# Substitutions in an antibody Fv against glucose-6-phosphate isomerase

The surface this antibody Fv covers is a patch of β-strands and adjoining loops on glucose-6-phosphate isomerase from the TACK group of archaea. It mixes acidic, basic and hydrophobic side chains with exposed backbone. All structures and binding outcomes described here are computed rather than measured.

Target sequence: MWSIIESEKIPFSSYPKGVSSIKRILEQKTVGSRRFTGFGLLEIPPGGIFPQHTHPDREEIYYVLSGSGTIMIEDKEMEAKEGLTIYVPGEFPHGMRNQTDKPLIVLFVHALV

Starting design: VH: QVQLQESGAEVMKPGASVKISCKATGYTFTDYMMEWVKQRPGHGLEWIGEIIPKSGKAYYNEKFKGKATFTADTSSNTAYMQLSSLTSEDSAVYYCARGQTGMRYWGQGTTLTVSS VL: DIELTQSPATLSVTPGDSVSLSCRASQSVYNYLHWYQQKSHESPRLLIKYATTLLSGIPSRFSGSGSGTDFTLSINSVETEDFGMYFCQQSFRLPMTFGGGTKLEIK

Backbone model:
């Protein structure tokens, strides 16, 4: 069964152990997806952090919609800027920090491996 | 082996500018941010800010905006901090360090003395 | 800015004593709290990251505990090379900040 989801009707909620919030637009169980486990938006406010984490059973894509900051993958630290696409196999630790005075907005997708 | 080698001690007059260097060896310079820290007796340690060497993008503690300017030269694997409009309050030891969440590697420190 | 308050300011001990150094944050930093040692005329040395993770090459007599606002660095059976300054530092929210330090000195 296909689905149409109105993202603007879904609120952001706090993400644990960081200074960030998340909007889970699509979840596997709510739409019956075979492989996609999630699709949504991550918001990291000025000075905030999206904590470093792993998801060994999934692979992830991040796309920076607006703003900038840094991404950490393993121990490497790189600029995250608007238009950057990041593919991460879920066994690698990854997280983000917003050093700027504007929100960092990131689209995420994750799927079963 | 990771090493951060800072430039030598500086004695400067009030109102001048100084540029402190931090040469990195033993790792891929463009893969890590560089942190800058001030240490003054009686005032402890203060984070000045950080730079992404690959892009040259720098982020500053608000307290040091207008005082400190960071640059990086990826061809020589060297980070720089310039301090402008020096006053006696700028007399301190300045460190470069690597590690955004726990600074594992530190330069040896650069002592700056500002006197008339 | 998140203020880190270290106590005591000075701790005088005899080698072989066990000690605890306190760091209190003005708001929760979860586990984004790191401990450094600094000896005279030396750069800071990272001992513990993320409140409890001992860095490779640091003696096992050092340990960290706590989360949120209250953190402790413990040294079991202090050795002569342990005397010096100890700082805590948070990386939860920018600007990153340091505590004022605890001086560990020989009695």

Numbering is sequential along each chain. Binder residues carry the label VH or VL, and unlabelled residues belong to the target.

At the start, CDR-H1 lies against D75, K76 and E77, CDR-H2 meets E79 and Q99, and CDR-H3 also reaches E77. The VL loops cover K17 to V19, I49, P51, R97 and Q99.

## VL F92E

VL F92E, in CDR-L3, is predicted to weaken the interaction with the target. Phenylalanine rests against G18, V19 and I49, whereas glutamate only grazes this area. Placing a charge on a nonpolar patch probably costs more than is recovered elsewhere, including a new salt bridge from VH E50 to R97. The starting design stays.

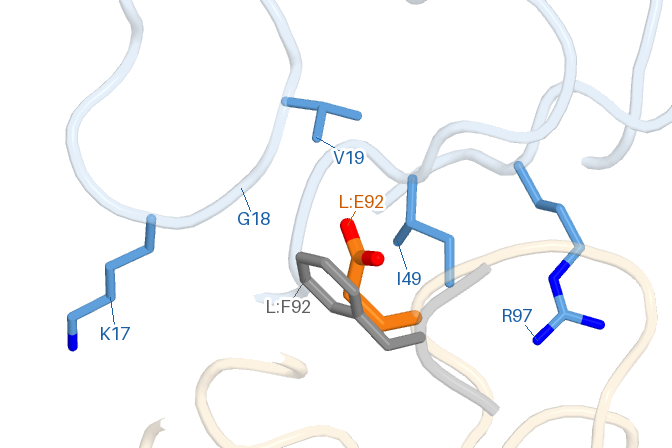
VL F92E near K17, G18, V19, I49 and R97, with the old side chain gray, the new one orange and target residues blue. These views use one predicted model apiece and draw its polar contacts as dashes; the text counts only contacts that most of the models share.

## VL R93Q and VL L94I

Together, VL R93Q and VL L94I in CDR-L3 are a predicted loss for binding. VL position 93 has only marginal contact with either side chain, and isoleucine at VL position 94 meets R97 and Q99 just as leucine does. The contacts do not explain the loss, and the pair is dropped.

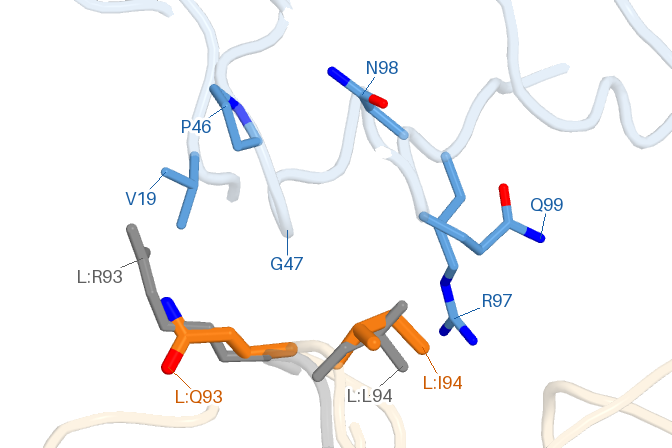
VL R93Q and VL L94I near V19, G47, R97 and Q99.

## VH I52F

The VH I52F variant's affinity is estimated to be higher than that of the starting design. In CDR-H2, isoleucine reaches only E79, while phenylalanine spreads across G69, T70, M78 and E79. The flat ring appears to bridge two strands that the smaller side chain cannot span. Elsewhere, VH R98 gains a salt bridge with D75. The substitution is carried forward.

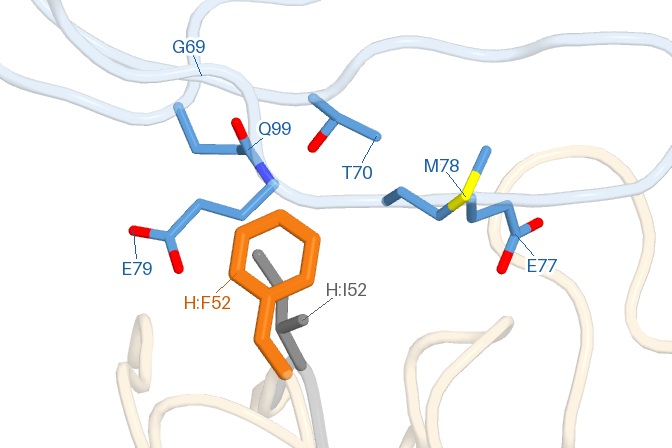
VH I52F beside G69, T70, M78 and E79.

## VH Y32D and VH M33N

For VH Y32D with VH M33N, the computed outcome is strongly negative against the best design so far. Before the change, these CDR-H1 residues hold an acidic stretch: tyrosine hydrogen-bonds to D75 and lies against D75 and K76, and methionine makes a backbone hydrogen bond to E77. The variant cannot be placed reliably on the target, so its contacts are unknown. Repulsion between aspartate and D75 is plausible, but neither substitution can be singled out. Both are discarded.

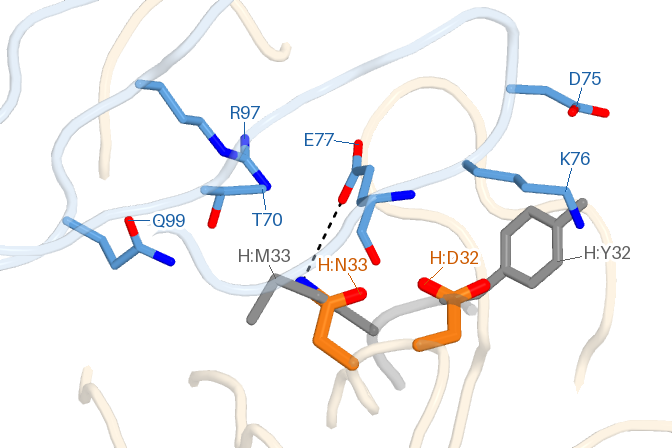
VH Y32D and VH M33N with T70, D75, K76 and E77.

## VH T101L and VL F92L

With VH T101L and VL F92L, predicted binding goes up. In CDR-H3, threonine scarcely reaches M72 and E77, whereas leucine settles against the hydrophobic I49 and M72. In CDR-L3, the new leucine gives up I49 but keeps G18, V19 and a backbone hydrogen bond to R97. The two loops may now share the nonpolar surface more effectively, although their contributions cannot be separated. Both substitutions join VH I52F.

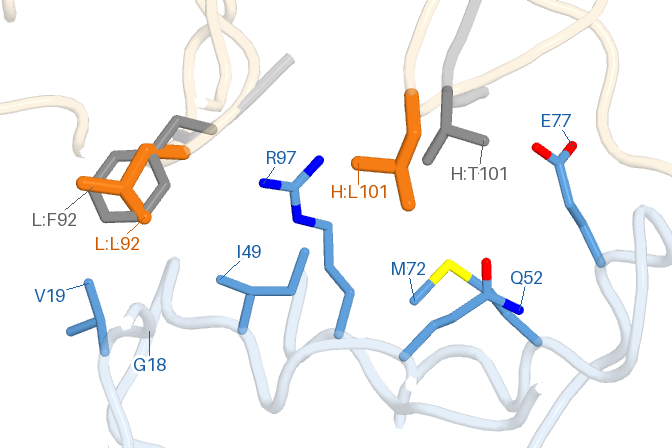
VH T101L and VL F92L among G18, V19, I49, M72 and R97.

## VH F52W

In the model, the VH F52W variant seems to bind far less strongly than the best design so far. Tryptophan still covers T70, M78 and E79 and trades G69 for E77. However, VH D31 loses its backbone hydrogen bond with E77, and VH Y32 loses its hold on D75. The larger ring may be dislodging the neighbouring CDR-H1. Phenylalanine stays.

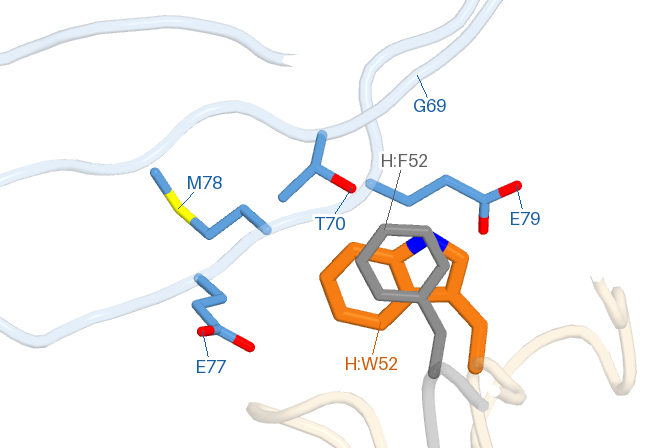
VH F52W beside T70, E77, M78 and E79.

## VL R93Q

On its own, VL R93Q is predicted to leave the interaction essentially unchanged. Arginine leans on V19, while glutamine only brushes V19, G47 and R97, so that packing seems to matter little. This points to VL L94I as the likelier cause of the earlier paired loss, although the surrounding design has since changed. Arginine is retained.

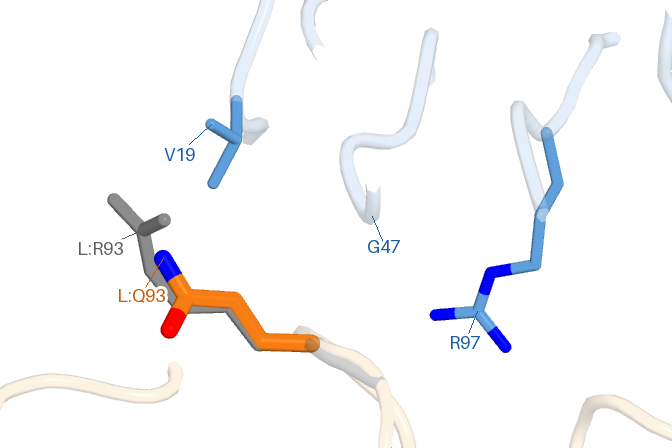
VL R93Q near V19, G47 and R97.

## VH F52K

VH F52K is a computed loss for binding. Lysine hydrogen-bonds to T70 and the G69 backbone but no longer lies against M78, and the salt bridge from VH R98 to D75 disappears. New polar contacts, including a salt bridge from VH K57 to E79, apparently cannot replace the ring's broad packing. The substitution is dropped.

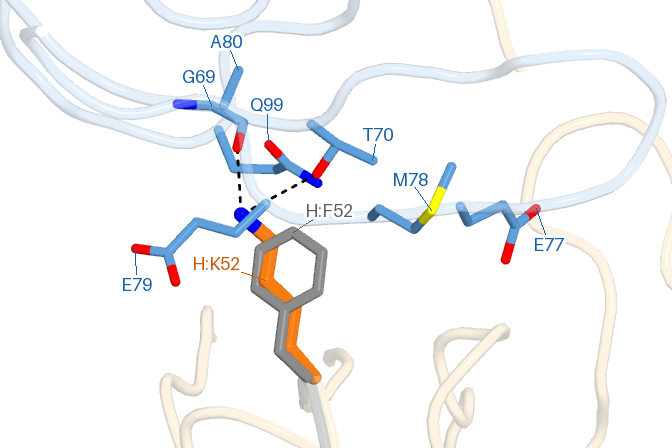
VH F52K beside G69, T70, M78 and E79.

## VH Y59W

The VH Y59W variant's affinity is estimated to be lower than that of the best design so far. Either ring at this CDR-H2 position sits against Q99 and T100, and the variant even adds packing elsewhere. The contacts offer no clear reason for the decline. Tyrosine stays.

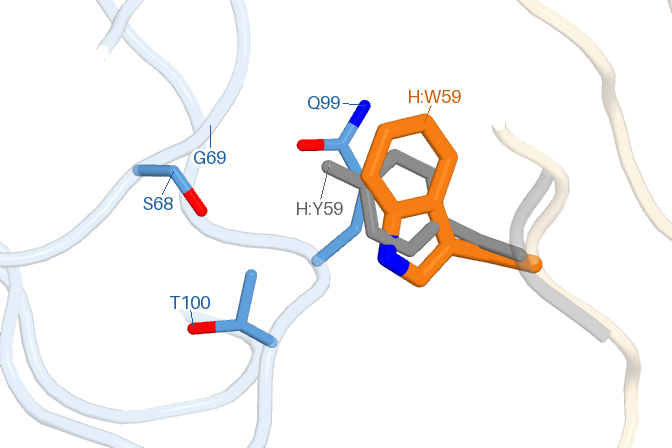
VH Y59W near S68, G69, Q99 and T100.

## VH G99R

The computed outcome for VH G99R, in CDR-H3, is strongly negative. Glycine hardly contacts E77, while arginine forms a salt bridge with it but also approaches the positive R97. Both VH M33 and VH Q100 lose their backbone hydrogen bonds to E77. A salt bridge is probably a poor trade when it brings a like charge close and disrupts existing bonds. Glycine is kept.

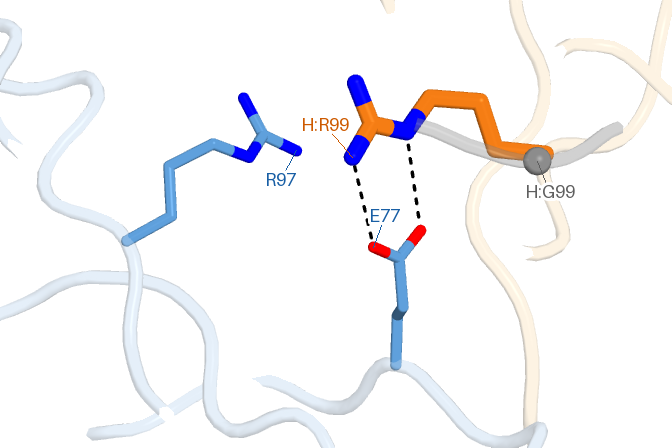
VH G99R with E77 and R97.

## VH F52Y

With VH F52Y, predicted binding goes down. Tyrosine preserves the packing against T70, M78 and E79 and adds hydrogen bonds to G69 and T70, so the contacts alone do not account for the result. One possibility is that these bonds fail to repay the cost of stripping water from the hydroxyl. Phenylalanine remains.

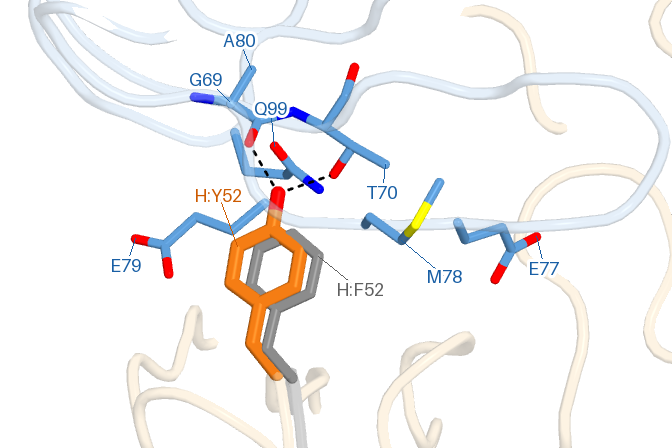
VH F52Y beside G69, T70, M78 and E79.

## VH M33W

The modelled VH M33W variant seems to bind less strongly than the best design so far. Like methionine, tryptophan has a backbone hydrogen bond with E77, and it adds a bond to T70 and packing against E77 and E79. Yet VH F52 loses T70 and VH L101 loses I49, suggesting that the bulky ring gains contacts at the expense of other residues. It is not adopted.

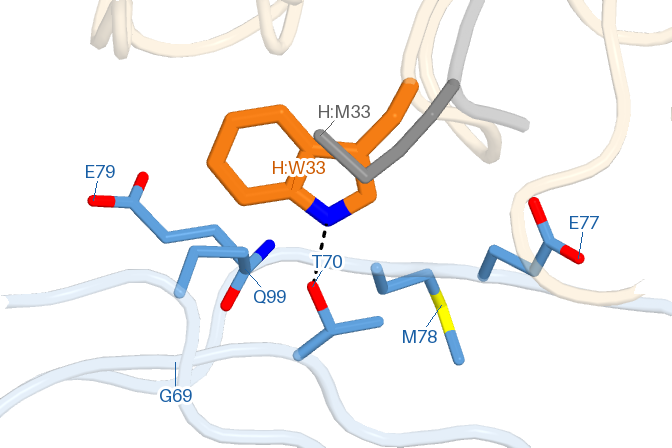
VH M33W near T70, E77, M78 and E79.

## VH M33L

VH M33L is predicted to strengthen the interaction. Leucine keeps the backbone hydrogen bond to E77 and also nestles against that residue, while VH Q100 shifts its packing from E77 to R97. A compact, branched side chain seems to fill this space without the disturbance seen with tryptophan. The substitution is carried forward.

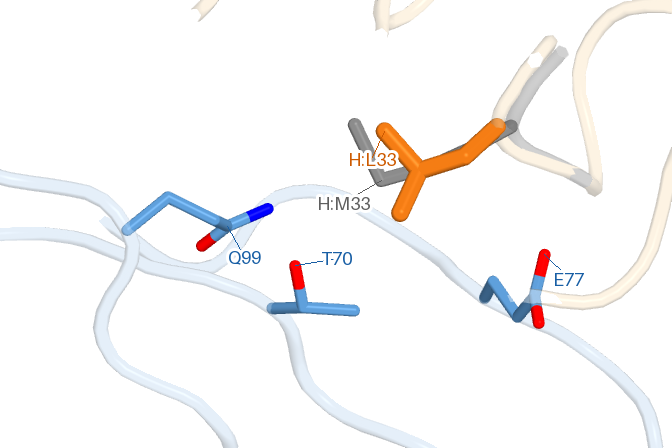
VH M33L near T70, E77 and Q99.

## VH S55D

VH S55D, in CDR-H2, is a large predicted loss for binding. Serine hydrogen-bonds to E79, whereas aspartate puts a negative charge beside it, probably turning attraction into repulsion. VH Q100 also loses a hydrogen bond to R97. Serine stays.

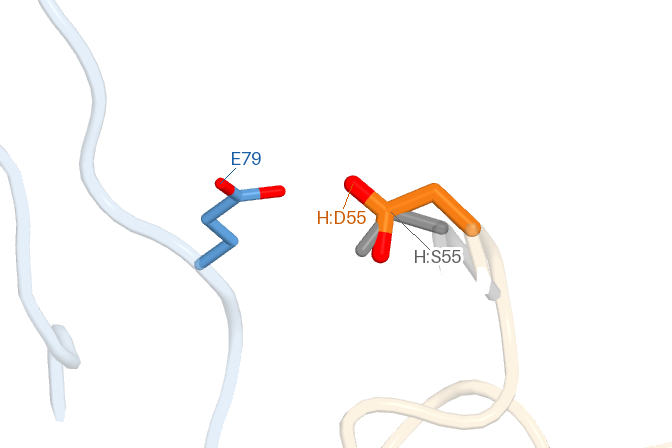
VH S55D beside E79.

## VH F52I

The affinity of the VH F52I variant, which restores the starting residue, is estimated to be lower than that of the best design so far. Contact shrinks from T70, M78 and E79 to E79 alone, and VH Q100 lets go of R97. The reversal supports the idea that the ring's reach matters, and phenylalanine is kept.

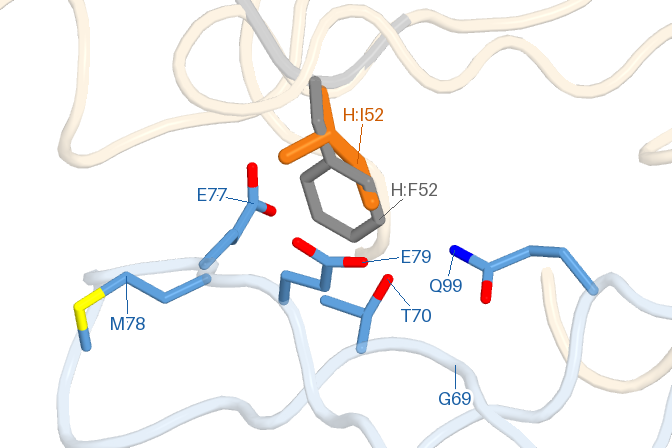
VH F52I beside T70, M78 and E79.

## VH K57G and VL Y32P

For VH K57G with VL Y32P, the computed outcome is negative. The CDR-H2 lysine only skims E79, but the CDR-L1 tyrosine hydrogen-bonds to the K17 backbone and rests on I49. Neither replacement keeps a stable contact. Losing the tyrosine is the likelier cause, though the pair does not isolate it. Both substitutions are discarded.

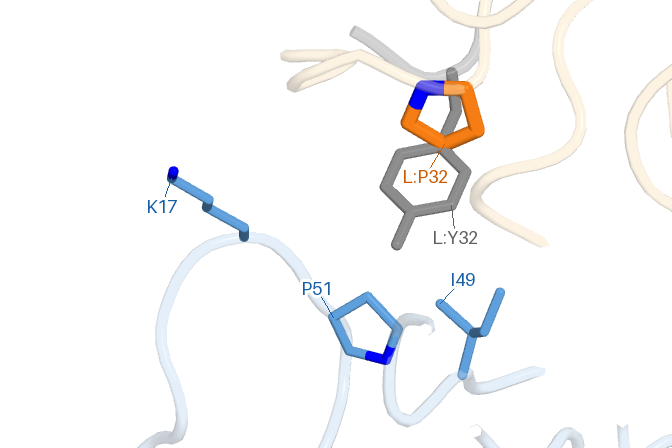
VL Y32P near K17, I49 and P51.

## VH E50D and VH L101I

With VH E50D and VH L101I, predicted binding stays about the same. In CDR-H2, the shorter aspartate loses glutamate's hydrogen bond to Q99. In CDR-H3, isoleucine keeps M72 but gives up I49. These contacts may be dispensable, or the substitutions may have offsetting effects. Neither is carried forward.

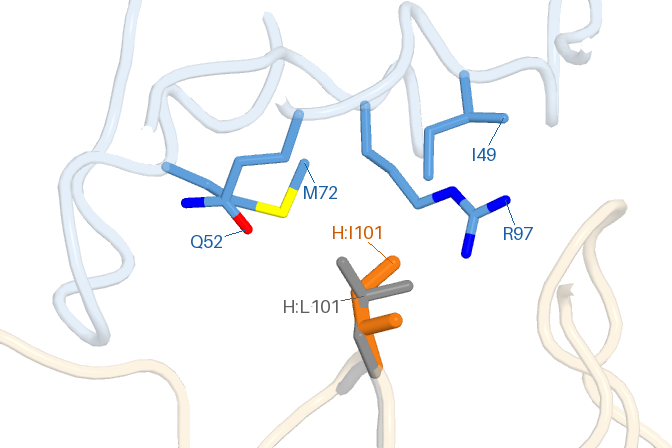
VH L101I among I49, Q52, M72 and R97.

## The final design: VH M33L, VH I52F, VH T101L and VL F92L

The best design overall carries these four substitutions. It is predicted to bind far better than the starting design, and its interface is modelled with confidence.

Final design: VH: QVQLQESGAEVMKPGASVKISCKATGYTFTDYLMEWVKQRPGHGLEWIGEIFPKSGKAYYNEKFKGKATFTADTSSNTAYMQLSSLTSEDSAVYYCARGQLGMRYWGQGTTLTVSS VL: DIELTQSPATLSVTPGDSVSLSCRASQSVYNYLHWYQQKSHESPRLLIKYATTLLSGIPSRFSGSGSGTDFTLSINSVETEDFGMYFCQQSLRLPMTFGGGTKLEIK

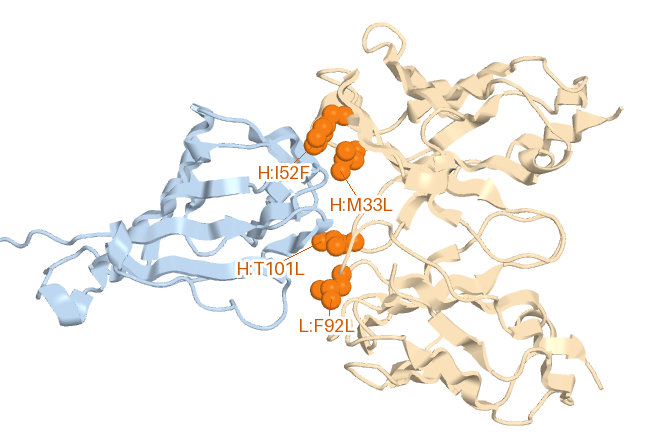
The whole final complex, with the target pale blue, the binder pale orange and side chains that differ from the start as orange spheres.

## What this target wants from a binder

Along D75 to E79, the predictions favor close packing that preserves the existing hydrogen bonds. VH D31, VH Y32 and VH R98 hold D75 and K76, while backbone bonds from VH positions 31, 33 and 100 secure E77. Phenylalanine is preferred at VH position 52 over isoleucine, lysine, tyrosine and tryptophan. Among the residues tried, the other preferences in VH are leucine at 33, serine at 55, tyrosine at 59 and glycine at 99.

Over G18, V19, I49 and M72, the predictions favor nonpolar side chains, with leucines at VH position 101 and VL position 92 succeeding as a pair. VL Y32 and VL L94 appear worth keeping, although the evidence comes from paired substitutions. VL position 93 tolerates glutamine.

The changes to avoid, by these predictions, are an acid beside E79 or on the nonpolar patch, arginine at VH position 99, and tryptophan at VH positions 33, 52 and 59. Extra hydrogen bonds or salt bridges do not by themselves improve predicted binding, especially when they displace contacts already in place.